The starting design was a 122-residue nanobody against a DinB-like domain-containing protein from the Bacteroidota/Chlorobiota group.

Target sequence: MKKISVLTLLLISIQSFSQEKNYFFEIEDFQDNYSENAVVSRFLHSVGFRYYWATEGLNENDLKYKPSDTGISTRATLEHIYTLAIIINSGIKDIKVERSESYPELSYKELRENTLKLTKESIDLILKYSEDDFNSSKVRFGDQGYDFYNLFHGPISDSLYHIGQVVSYRRSSGNPIPRGVNHFLGKKM

Starting design: QVQLVESGGALVQPGGSLRLSCAASGFTVSSNRMRWYRQAPGKEREWVATIMGDPRYTAYEDSVKGRFTISRDDARNTVYLQMNSLKPEDTAVYYCAKKLYDPSLGRSETSWGQGTQVTVSS

Folding the sequences together gives this model.
Amino acid sequence: MKKISVLTLLLISIQSFSQEKNYFFEIEDFQDNYSENAVVSRFLHSVGFRYYWATEGLNENDLKYKPSDTGISTRATLEHIYTLAIIINSGIKDIKVERSESYPELSYKELRENTLKLTKESIDLILKYSEDDFNSSKVRFGDQGYDFYNLFHGPISDSLYHIGQVVSYRRSSGNPIPRGVNHFLGKKM
Amino acid sequence: QVQLVESGGALVQPGGSLRLSCAASGFTVSSNRMRWYRQAPGKEREWVATIMGDPRYTAYEDSVKGRFTISRDDARNTVYLQMNSLKPEDTAVYYCAKKLYDPSLGRSETSWGQGTQVTVSS
């Protein structure tokens, strides 16, 4: 009983630690077949990976930072990125986009968690996309439906643009992103 | 050929529950996006719920959120709509639907079932 007891405690600890790693901590290697699903899902992985590290460890000083008197804050930039994640996810679901001008009720942590959750869901959905799904899904603002490809040069590209702003704003507010974030490989080294 | 057969519609009192079934043939429901629509008398057909190819993800029209649940049984090749807390405004013919891309037309077309009548009345 004593010998089994020690091994059981070690196994429980290992399982607990293994469940802490976020899906976007790095982009896992896997066999690519270069299908439409694989290409789109991998691009969304890149958005999620970059966002995860751009927003890791932000403090109140960072969130309040503005690049100029007329610029928007890092916090407001995160709200915009969250809106882009909503647009992406809604287009992939083929439902109307529902969004607010701002999200003052959400903490920074909630905003980050919601953005990452929507991005993960979008990846999961794309991995199961059929040819019918690609050809029938629309980006819907009110009664206006736009073709699916508008997600790529629209909110997906715009997300990368704004994530880059957050990285830059962090340098200016004195809390740069961690060392060892390799954007080319999608790894934290 | 794609065929969809709805069943389970009935007369129920307000606050009651029903489960609708959609038996599919000619394709497998697993990994396919499946939808429920409804059409009330004198109204246009409206979207109600979607289950995605990944069944962990679903979407609902606002008036049914929290009351209706879409699900599927891959072994029976069947999609379900569990309807709770039914209201008179839920009275409609309910349709199961599959969107199919037709390469010869260059667009998607919708395959419909025959529908099943749900009546909510006191």
């Amino acid at each position: 009983m004593k010998k089994i007891s020690v091994l059981t405690l070690l196994l429980i600890s290992i399982q607990s630690f293994s469940q802490e790693k976020n899906y976007f901590f790095e982009i896992e290697d896997f066999q690519d077949n270069y299908s439409e699903n694989a290409v789109v899902s991998r691009f969304l992985h890149s958005v999620g990976f970059r966002y995860y590290w751009a927003t890791e460890g932000l403090n109140e000083n960072d969130l309040k930072y503005k690049p100029s008197d007329t610029g928007i804050s890092t916090r407001a930039t995160l709200e915009h990125i969250y809106t882009l994640a909503i647009i992406i996810n809604s287009g992939i679901k083929d439902i109307k986009v529902e969004r607010s001008e701002s999200y003052p009720e959400l903490s920074y942590k909630e905003l980050r968690e919601n953005t990452l959750k929507l991005t993960k869901e979008s990846i999961d959905l794309i991995l199961k996309y059929s040819e019918d799904d690609f050809n029938s899904s629309k980006v819907r603002f009110g009664d206006q439906g736009y073709d699916f490809y508008n997600l790529f040069h629209g909110p997906i590209s715009d997300s990368l643009y704004h994530i880059g702003q957050v990285v830059s704003y962090r340098r200016s507010s004195g809390n740069p992103i961690p060392r060892g974030v390799n954007h080319f490989l999608g790894k934290k080294m | 050929q794609v065929q969809l057969v709805e069943s389970g519609g009935a007369l129920v009192q307000p606050g009651g529950s029903l489960r609708l079934s959609c038996a599919a043939s000619g394709f497998t429901v697993s990994s396919n996006r499946m939808r429920w629509y409804r059409q009330a008398p004198g109204k246009e057909r409206e979207w109600v719920a979607t289950i995605m190819g990944d069944p962990r993800y679903t979407a609902y029209e606002d008036s049914v959120k929290g009351r209706f649940t879409i699900s599927r049984d891959d072994a029976r090749n069947t999609v379900y709509l569990q309807m709770n807390s039914l209201k008179p405004e839920d009275t409609a013919v309910y349709y199961c639907a599959k969107k199919l891309y037709d390469p010869s037309l260059g667009r998607s077309e919708t395959s419909w079932g025959q529908g099943t009548q749900v009546t909510v009345s006191s």

None of these binders was made or tested, and both the structures and the binding effects are computed predictions. Numbering runs sequentially along each chain, without an antibody scheme.

The nanobody sat on a largely helical, acid-rich surface. In CDR2, Arg56 and Tyr57 engaged target Asp124, while Met52 lay against target Lys93 and Leu125. In CDR1, Arg33 and Arg35 formed salt bridges with target Asp133 and Asp94, respectively. CDR3 held target Asp132 through Lys98 and Tyr101 and reached Asp94 through Lys99, and framework Trp47 covered target Ile95. This design was the first template, and a candidate replaced the template only if it ranked better.

## Candidate 1: Y57N

When it came to Y57N, predicted binding got worse. In CDR2, Tyr57 had rested on target Glu121, Asp124 and Leu125 and hydrogen-bonded to Asp124. The variant could not be placed reliably. Asparagine can form hydrogen bonds, but it probably lacked the reach and surface to cover this stretch of helix.

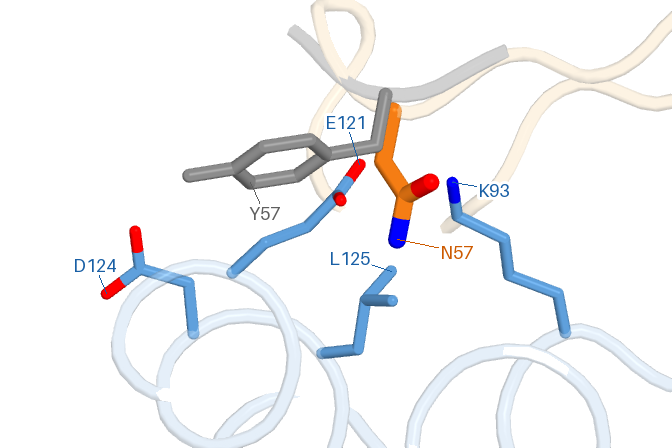
Y57N laid onto the template's pose, with the old side chain in gray, the new one in orange and target Lys93, Glu121, Asp124 and Leu125 in blue. Throughout, dashed lines are the polar contacts of just the one model drawn; the text counts only contacts that most of the models share.

## Candidate 2: Y57K and S108N

With Y57K and S108N in place, the binder was predicted to bind less well, and its pose was uncertain. Lysine offered a positive charge near target Glu121 and Asp124 but gave up the tyrosine ring. Ser108 in CDR3 had only grazed target Asn135 and Ser136. The edits were not tried separately, so their shares of the loss were unknown.

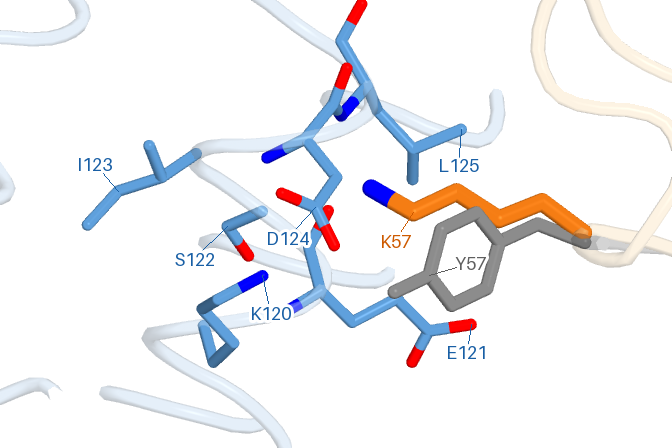
Y57K laid onto the template's pose, beside target residues Lys120 through Leu125.

## Candidate 3: M52I

What M52I did to predicted binding, relative to the template, was reduce it. Met52 had packed against target Lys93 and Leu125, and no dependable pose emerged with isoleucine. Both side chains are hydrophobic, which suggested that shape mattered: isoleucine is shorter and branches near the backbone, whereas methionine can bend to fit.

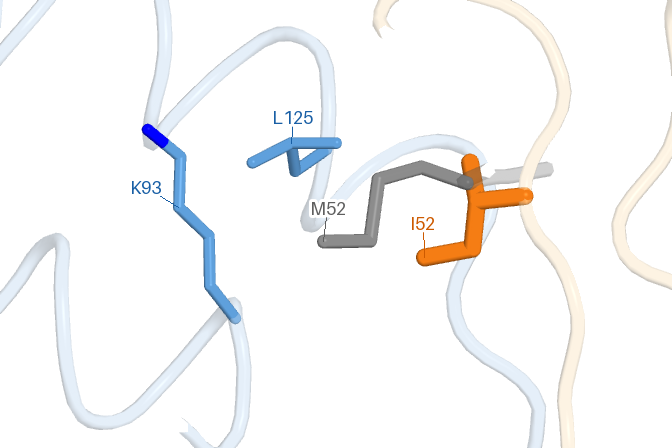
M52I beside target Lys93 and Leu125.

## Candidate 4: R33I

For R33I, modelled binding got worse. Arg33 in CDR1 had made a salt bridge with target Asp133 and hydrogen bonds to Ser137 and the backbone of Ile92. An isoleucine side chain can make none of these and may have offered too little packing in return, though the pose was too uncertain to tell.

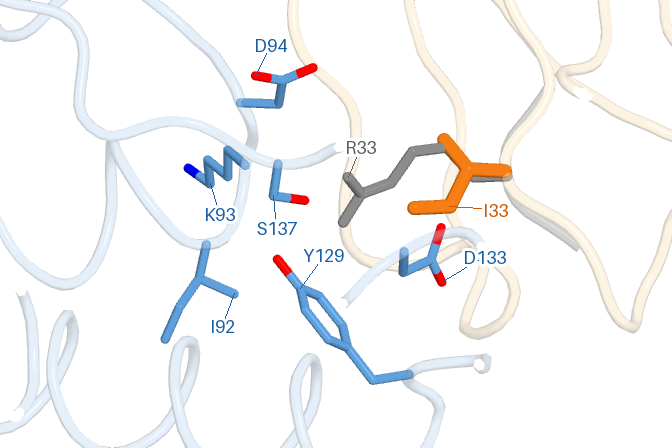
R33I laid onto the template's pose, among target Ile92, Lys93, Asp94, Tyr129, Asp133 and Ser137.

## Candidate 5: R33M

With R33M in place, the binder was expected to bind more weakly. Methionine kept much of arginine's length and flexibility but had no charge to pair with target Asp133, and the variant found no convincing pose. On this template, the lost polar contacts apparently went uncompensated. The starting design was retained.

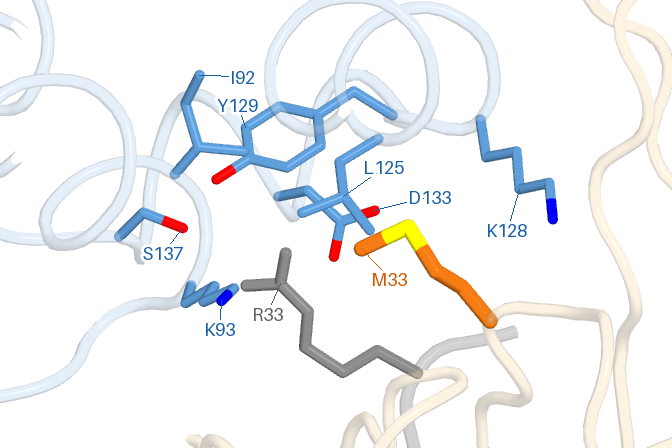
R33M with nearby target residues, including Ile92, Lys93, Tyr129, Asp133 and Ser137.

## Candidate 6: P103K

What P103K did to predicted binding was improve it greatly. Pro103 in CDR3 had made no consistent contact, whereas Lys103 formed a salt bridge with target Glu131. Elsewhere, binder Arg33 gained packing on target Tyr129, binder Asp54 met target Lys128, and binder Ser108 hydrogen-bonded to the backbone of target Asn135.

The positive charge suited this acidic stretch, and removing proline's backbone constraint may also have let the loop settle better. P103K was carried forward in the new template.

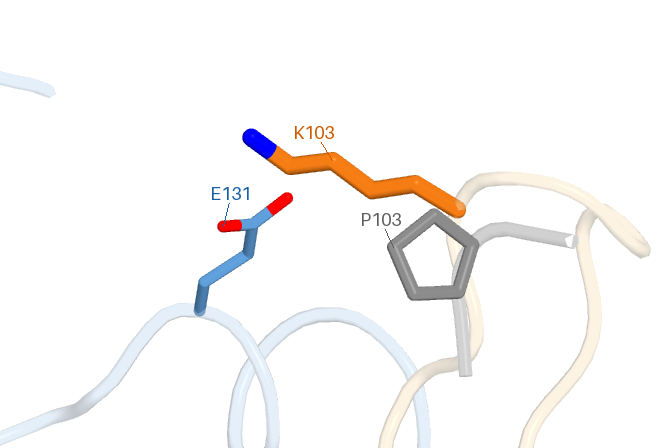
P103K beside target Glu131.

## Candidate 7: Y101Q

When it came to Y101Q, predicted binding got far worse. Tyr101 in CDR3 had lain across target Glu131, Asp132 and Asn135, with a backbone hydrogen bond to Asp132. Glutamine could in principle keep that bond, yet no reliable pose remained. The ring therefore seemed important, either for packing or for holding the loop in shape.

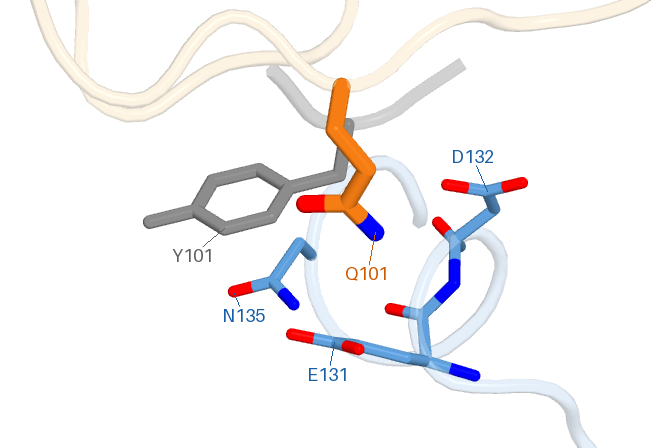
Y101Q laid onto the template's pose, beside target Glu131, Asp132 and Asn135.

## Candidate 8: R56K and Y57F

With R56K and Y57F together, the binder was predicted to bind worse. Phe57 preserved the packing on target Glu121, Asp124 and Leu125 but had no hydroxyl to bond with Asp124. Lys56, although still positive, lost arginine's salt bridge to the same residue. Two conservative edits thus removed two polar links to Asp124, a likely cause of the decline that could not be divided between them.

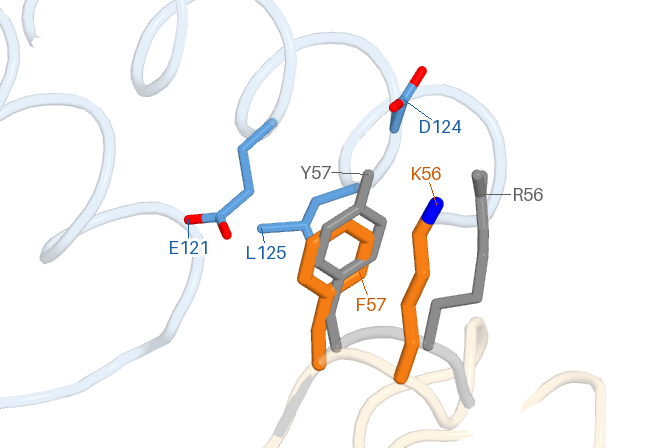
R56K and Y57F beside target Glu121, Asp124 and Leu125.

## Candidate 9: L100Y

The effect of L100Y on computed binding was to improve it. Leucine and tyrosine at this CDR3 position both merely brushed target Asp132, and neighbouring binder Tyr101 lost its packing on that residue. The contacts did not explain the gain. L100Y joined P103K in the template.

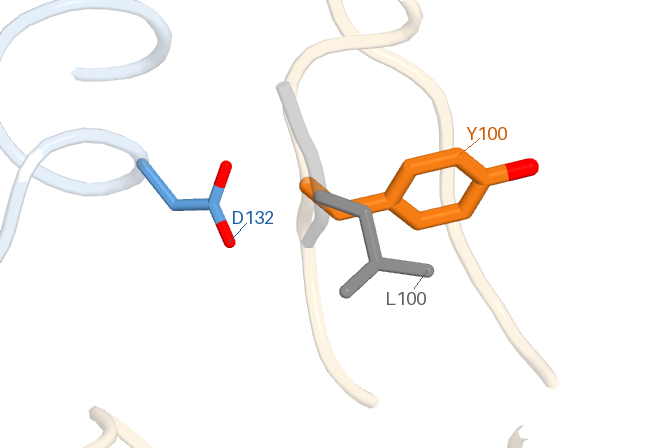
L100Y beside target Asp132.

## Candidate 10: R33M and Y100F

For R33M combined with Y100F, predicted binding got better. Met33 gave up arginine's salt bridge and side-chain hydrogen bonds, but packed against target Lys93, Tyr129 and Asp133 and made a backbone hydrogen bond to Asp133. Phe100 settled against target Asp132. Binder Asn32 gained a hydrogen bond to target Ser130, while binder Ser108 lost its bond to target Asn135.

R33M alone had hurt the starting design, so its effect appeared to depend on context, perhaps on the altered CDR3. Neither edit could be credited alone, and both entered the template.

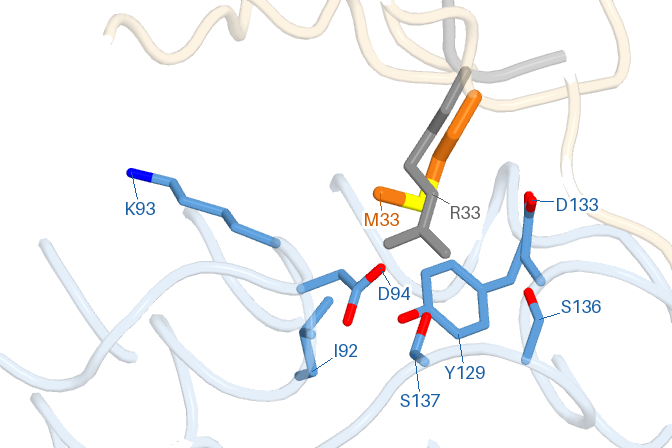
R33M among target residues including Ile92, Lys93, Tyr129, Asp133 and Ser137.

## Candidate 11: S31G

With S31G in place, the binder was expected to bind about as well as before. Either residue at this CDR1 position only skimmed target Lys128, Ser130 and Asp133, so the serine side chain seemed dispensable. Binder Asp54 no longer sat close to the like-charged target Asp124, but binder Phe100 lost its packing on target Asp132, and these effects may have cancelled. The edit was not kept.

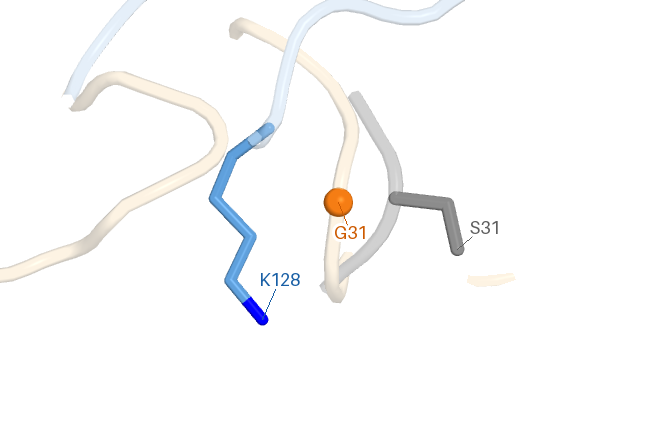
S31G beside target Lys128.

## Candidate 12: D54K

What D54K did to predicted binding was reduce it sharply. Asp54 in CDR2 had been close to target Asp124, so reversing its charge might have relieved a repulsion. However, it had also packed against target Lys128, where a lysine would meet another positive charge. That conflict, or the longer side chain, may explain the loss, but there was no trustworthy pose to check.

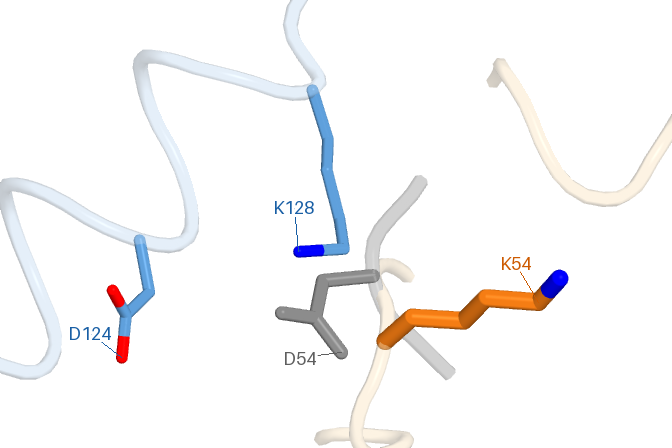
D54K beside target Asp124 and Lys128.

## Candidate 13: S31G and M52W

When it came to S31G with M52W, modelled binding got worse. Gly31 made a backbone-to-backbone hydrogen bond with target Ser130. Trp52 kept the packing on target Lys93 and Leu125 and added a hydrogen bond to the Lys93 backbone, while binder Met33 reached target Asp94. Against these gains, framework Trp47 lost contact with target Ile95.

Since S31G alone had been neutral, the bulky tryptophan was the likelier cause, perhaps by shifting the framework off Ile95.

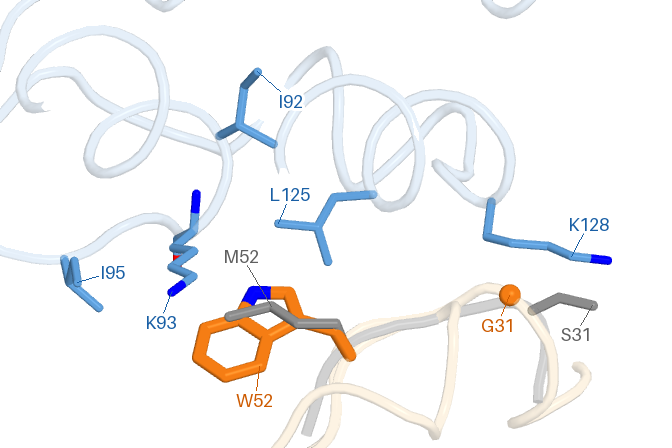
M52W and S31G with target Ile92, Lys93, Ile95, Leu125 and Lys128.

## Candidate 14: R56Y

With R56Y in place, the binder was predicted to bind far worse and could not be positioned with confidence. Tyrosine had no charge to sustain the salt bridge from Arg56 to target Asp124. Lysine had also failed to hold that bridge, suggesting that the site favored arginine's reach and broad guanidinium group as well as its charge.

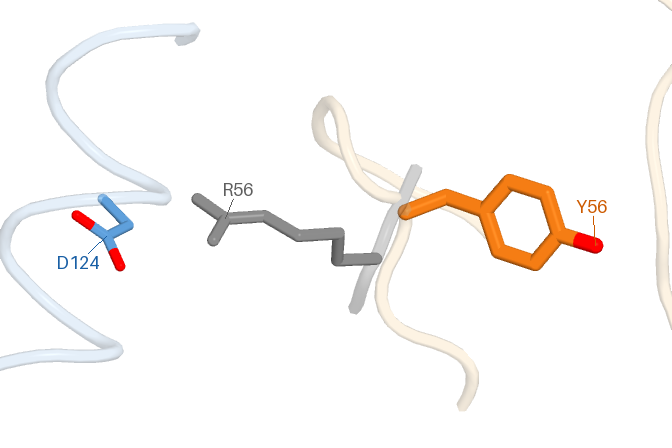
R56Y beside target Asp124.

## Candidate 15: Y57W and S108R

Relative to the template, Y57W with S108R greatly reduced predicted binding. Trp57 packed against target Lys93, Glu121 and Leu125 but no longer held Asp124. Binder Arg56 also lost its bridge to Asp124, and binder Asp54 left target Asp124 and Lys128. Arg108 packed against target Asn135, bonded to its backbone and paired with Asp147, while binder Met52 gained contact with target Ile92.

Binder Lys103 also regained its bridge to target Glu131, which had lapsed in the template. The disruption around Asp124 plausibly outweighed all these gains, although neither edit was isolated.

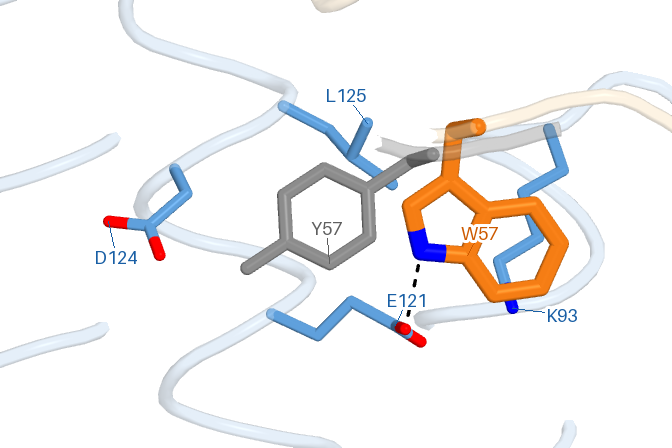
Y57W beside target Lys93, Glu121, Asp124 and Leu125.

## Candidate 16: M33A and G53W

For M33A with G53W, computed binding got far worse, and no clear pose emerged. Alanine removed most of the side chain that had lain against target Lys93, Tyr129 and Asp133. Tryptophan added bulk in CDR2, where Gly53 had lightly touched target Lys128. Lost packing, crowding or a strained loop could each have contributed.

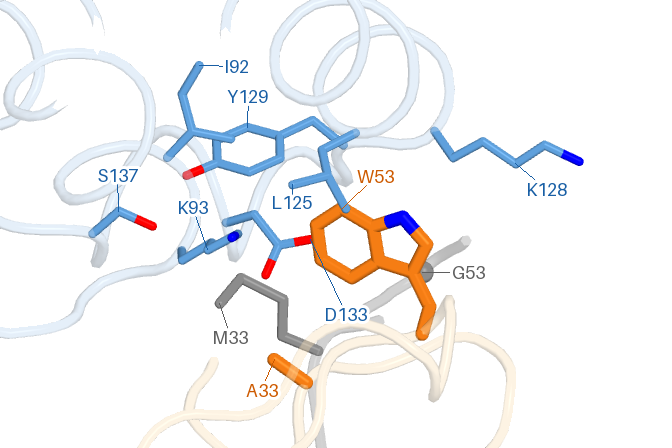
M33A and G53W with target residues including Lys93, Lys128, Tyr129 and Asp133.

## Candidate 17: K99V

With K99V in place, the binder was expected to bind less well. Lys99 in CDR3 had paired with target Asp94 and packed against Ser136, despite lying near the positive Arg140. Valine removed that repulsion but only grazed target Asp132 and Ser136. Binder Met33 also lost target Tyr129, while binder Lys103 recovered its bridge to target Glu131. The Asp94 bridge seemed worth the nearby like charge, and the template stood.

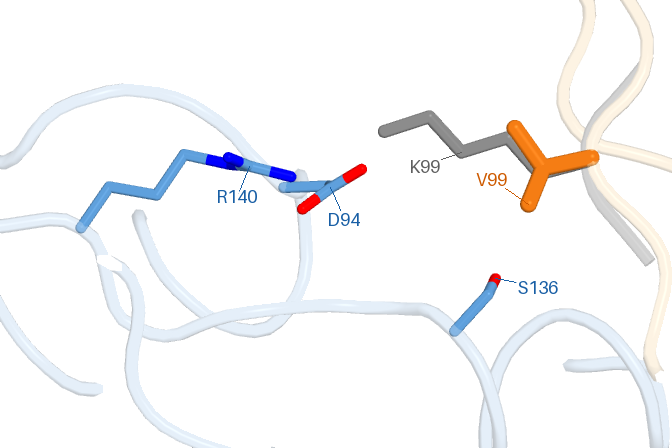
K99V beside target Asp94, Ser136 and Arg140.

## The best design and what the target favored

The best design overall was candidate 10: QVQLVESGGALVQPGGSLRLSCAASGFTVSSNMMRWYRQAPGKEREWVATIMGDPRYTAYEDSVKGRFTISRDDARNTVYLQMNSLKPEDTAVYYCAKKFYDKSLGRSETSWGQGTQVTVSS

It differed from the start by R33M, L100F and P103K, was predicted to bind far better, and had a confidently modelled interface.

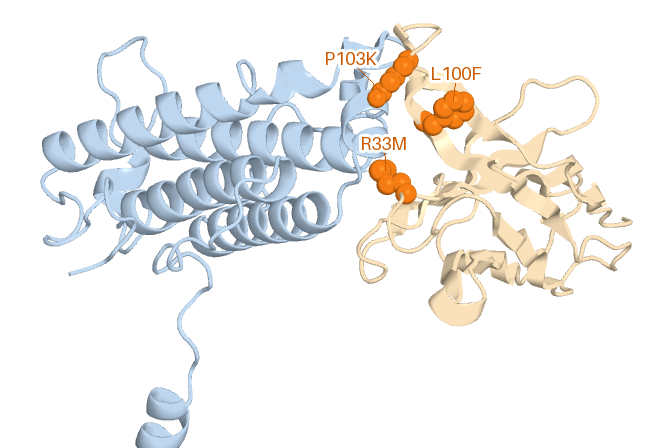
The final complex, with the target in pale blue, the binder in pale orange and the side chains that differ from the start as orange spheres.

The predictions favored a close fit of CDR2 to the target helix around Asp124: arginine at binder position 56 for the salt bridge, tyrosine at 57 for both ring packing and a hydrogen bond, and flexible methionine at 52 against target Lys93 and Leu125. Positive side chains met the other acidic sites, with binder Arg35 and Lys99 at target Asp94 and binder Lys98 at target Asp132, though of these three only Lys99 was varied. Binder Trp47 and Ala59 covered target Ile95.

In CDR3, the predictions favored an aromatic residue at 100, tyrosine at 101 and lysine over proline at 103, even though the Lys103 salt bridge was absent from the final interface. Methionine at 33 packed well against target Lys93, Tyr129 and Asp133, but was favored only alongside the revised CDR3.

The predictions argued against weakening the polar links to target Asp124, placing lysine at binder position 54, using branched or bulky residues at 52, and shrinking 33 while enlarging 53. Neither extra contacts nor the removal of a like-charge pair helped in the candidates that gave up established interactions to get them.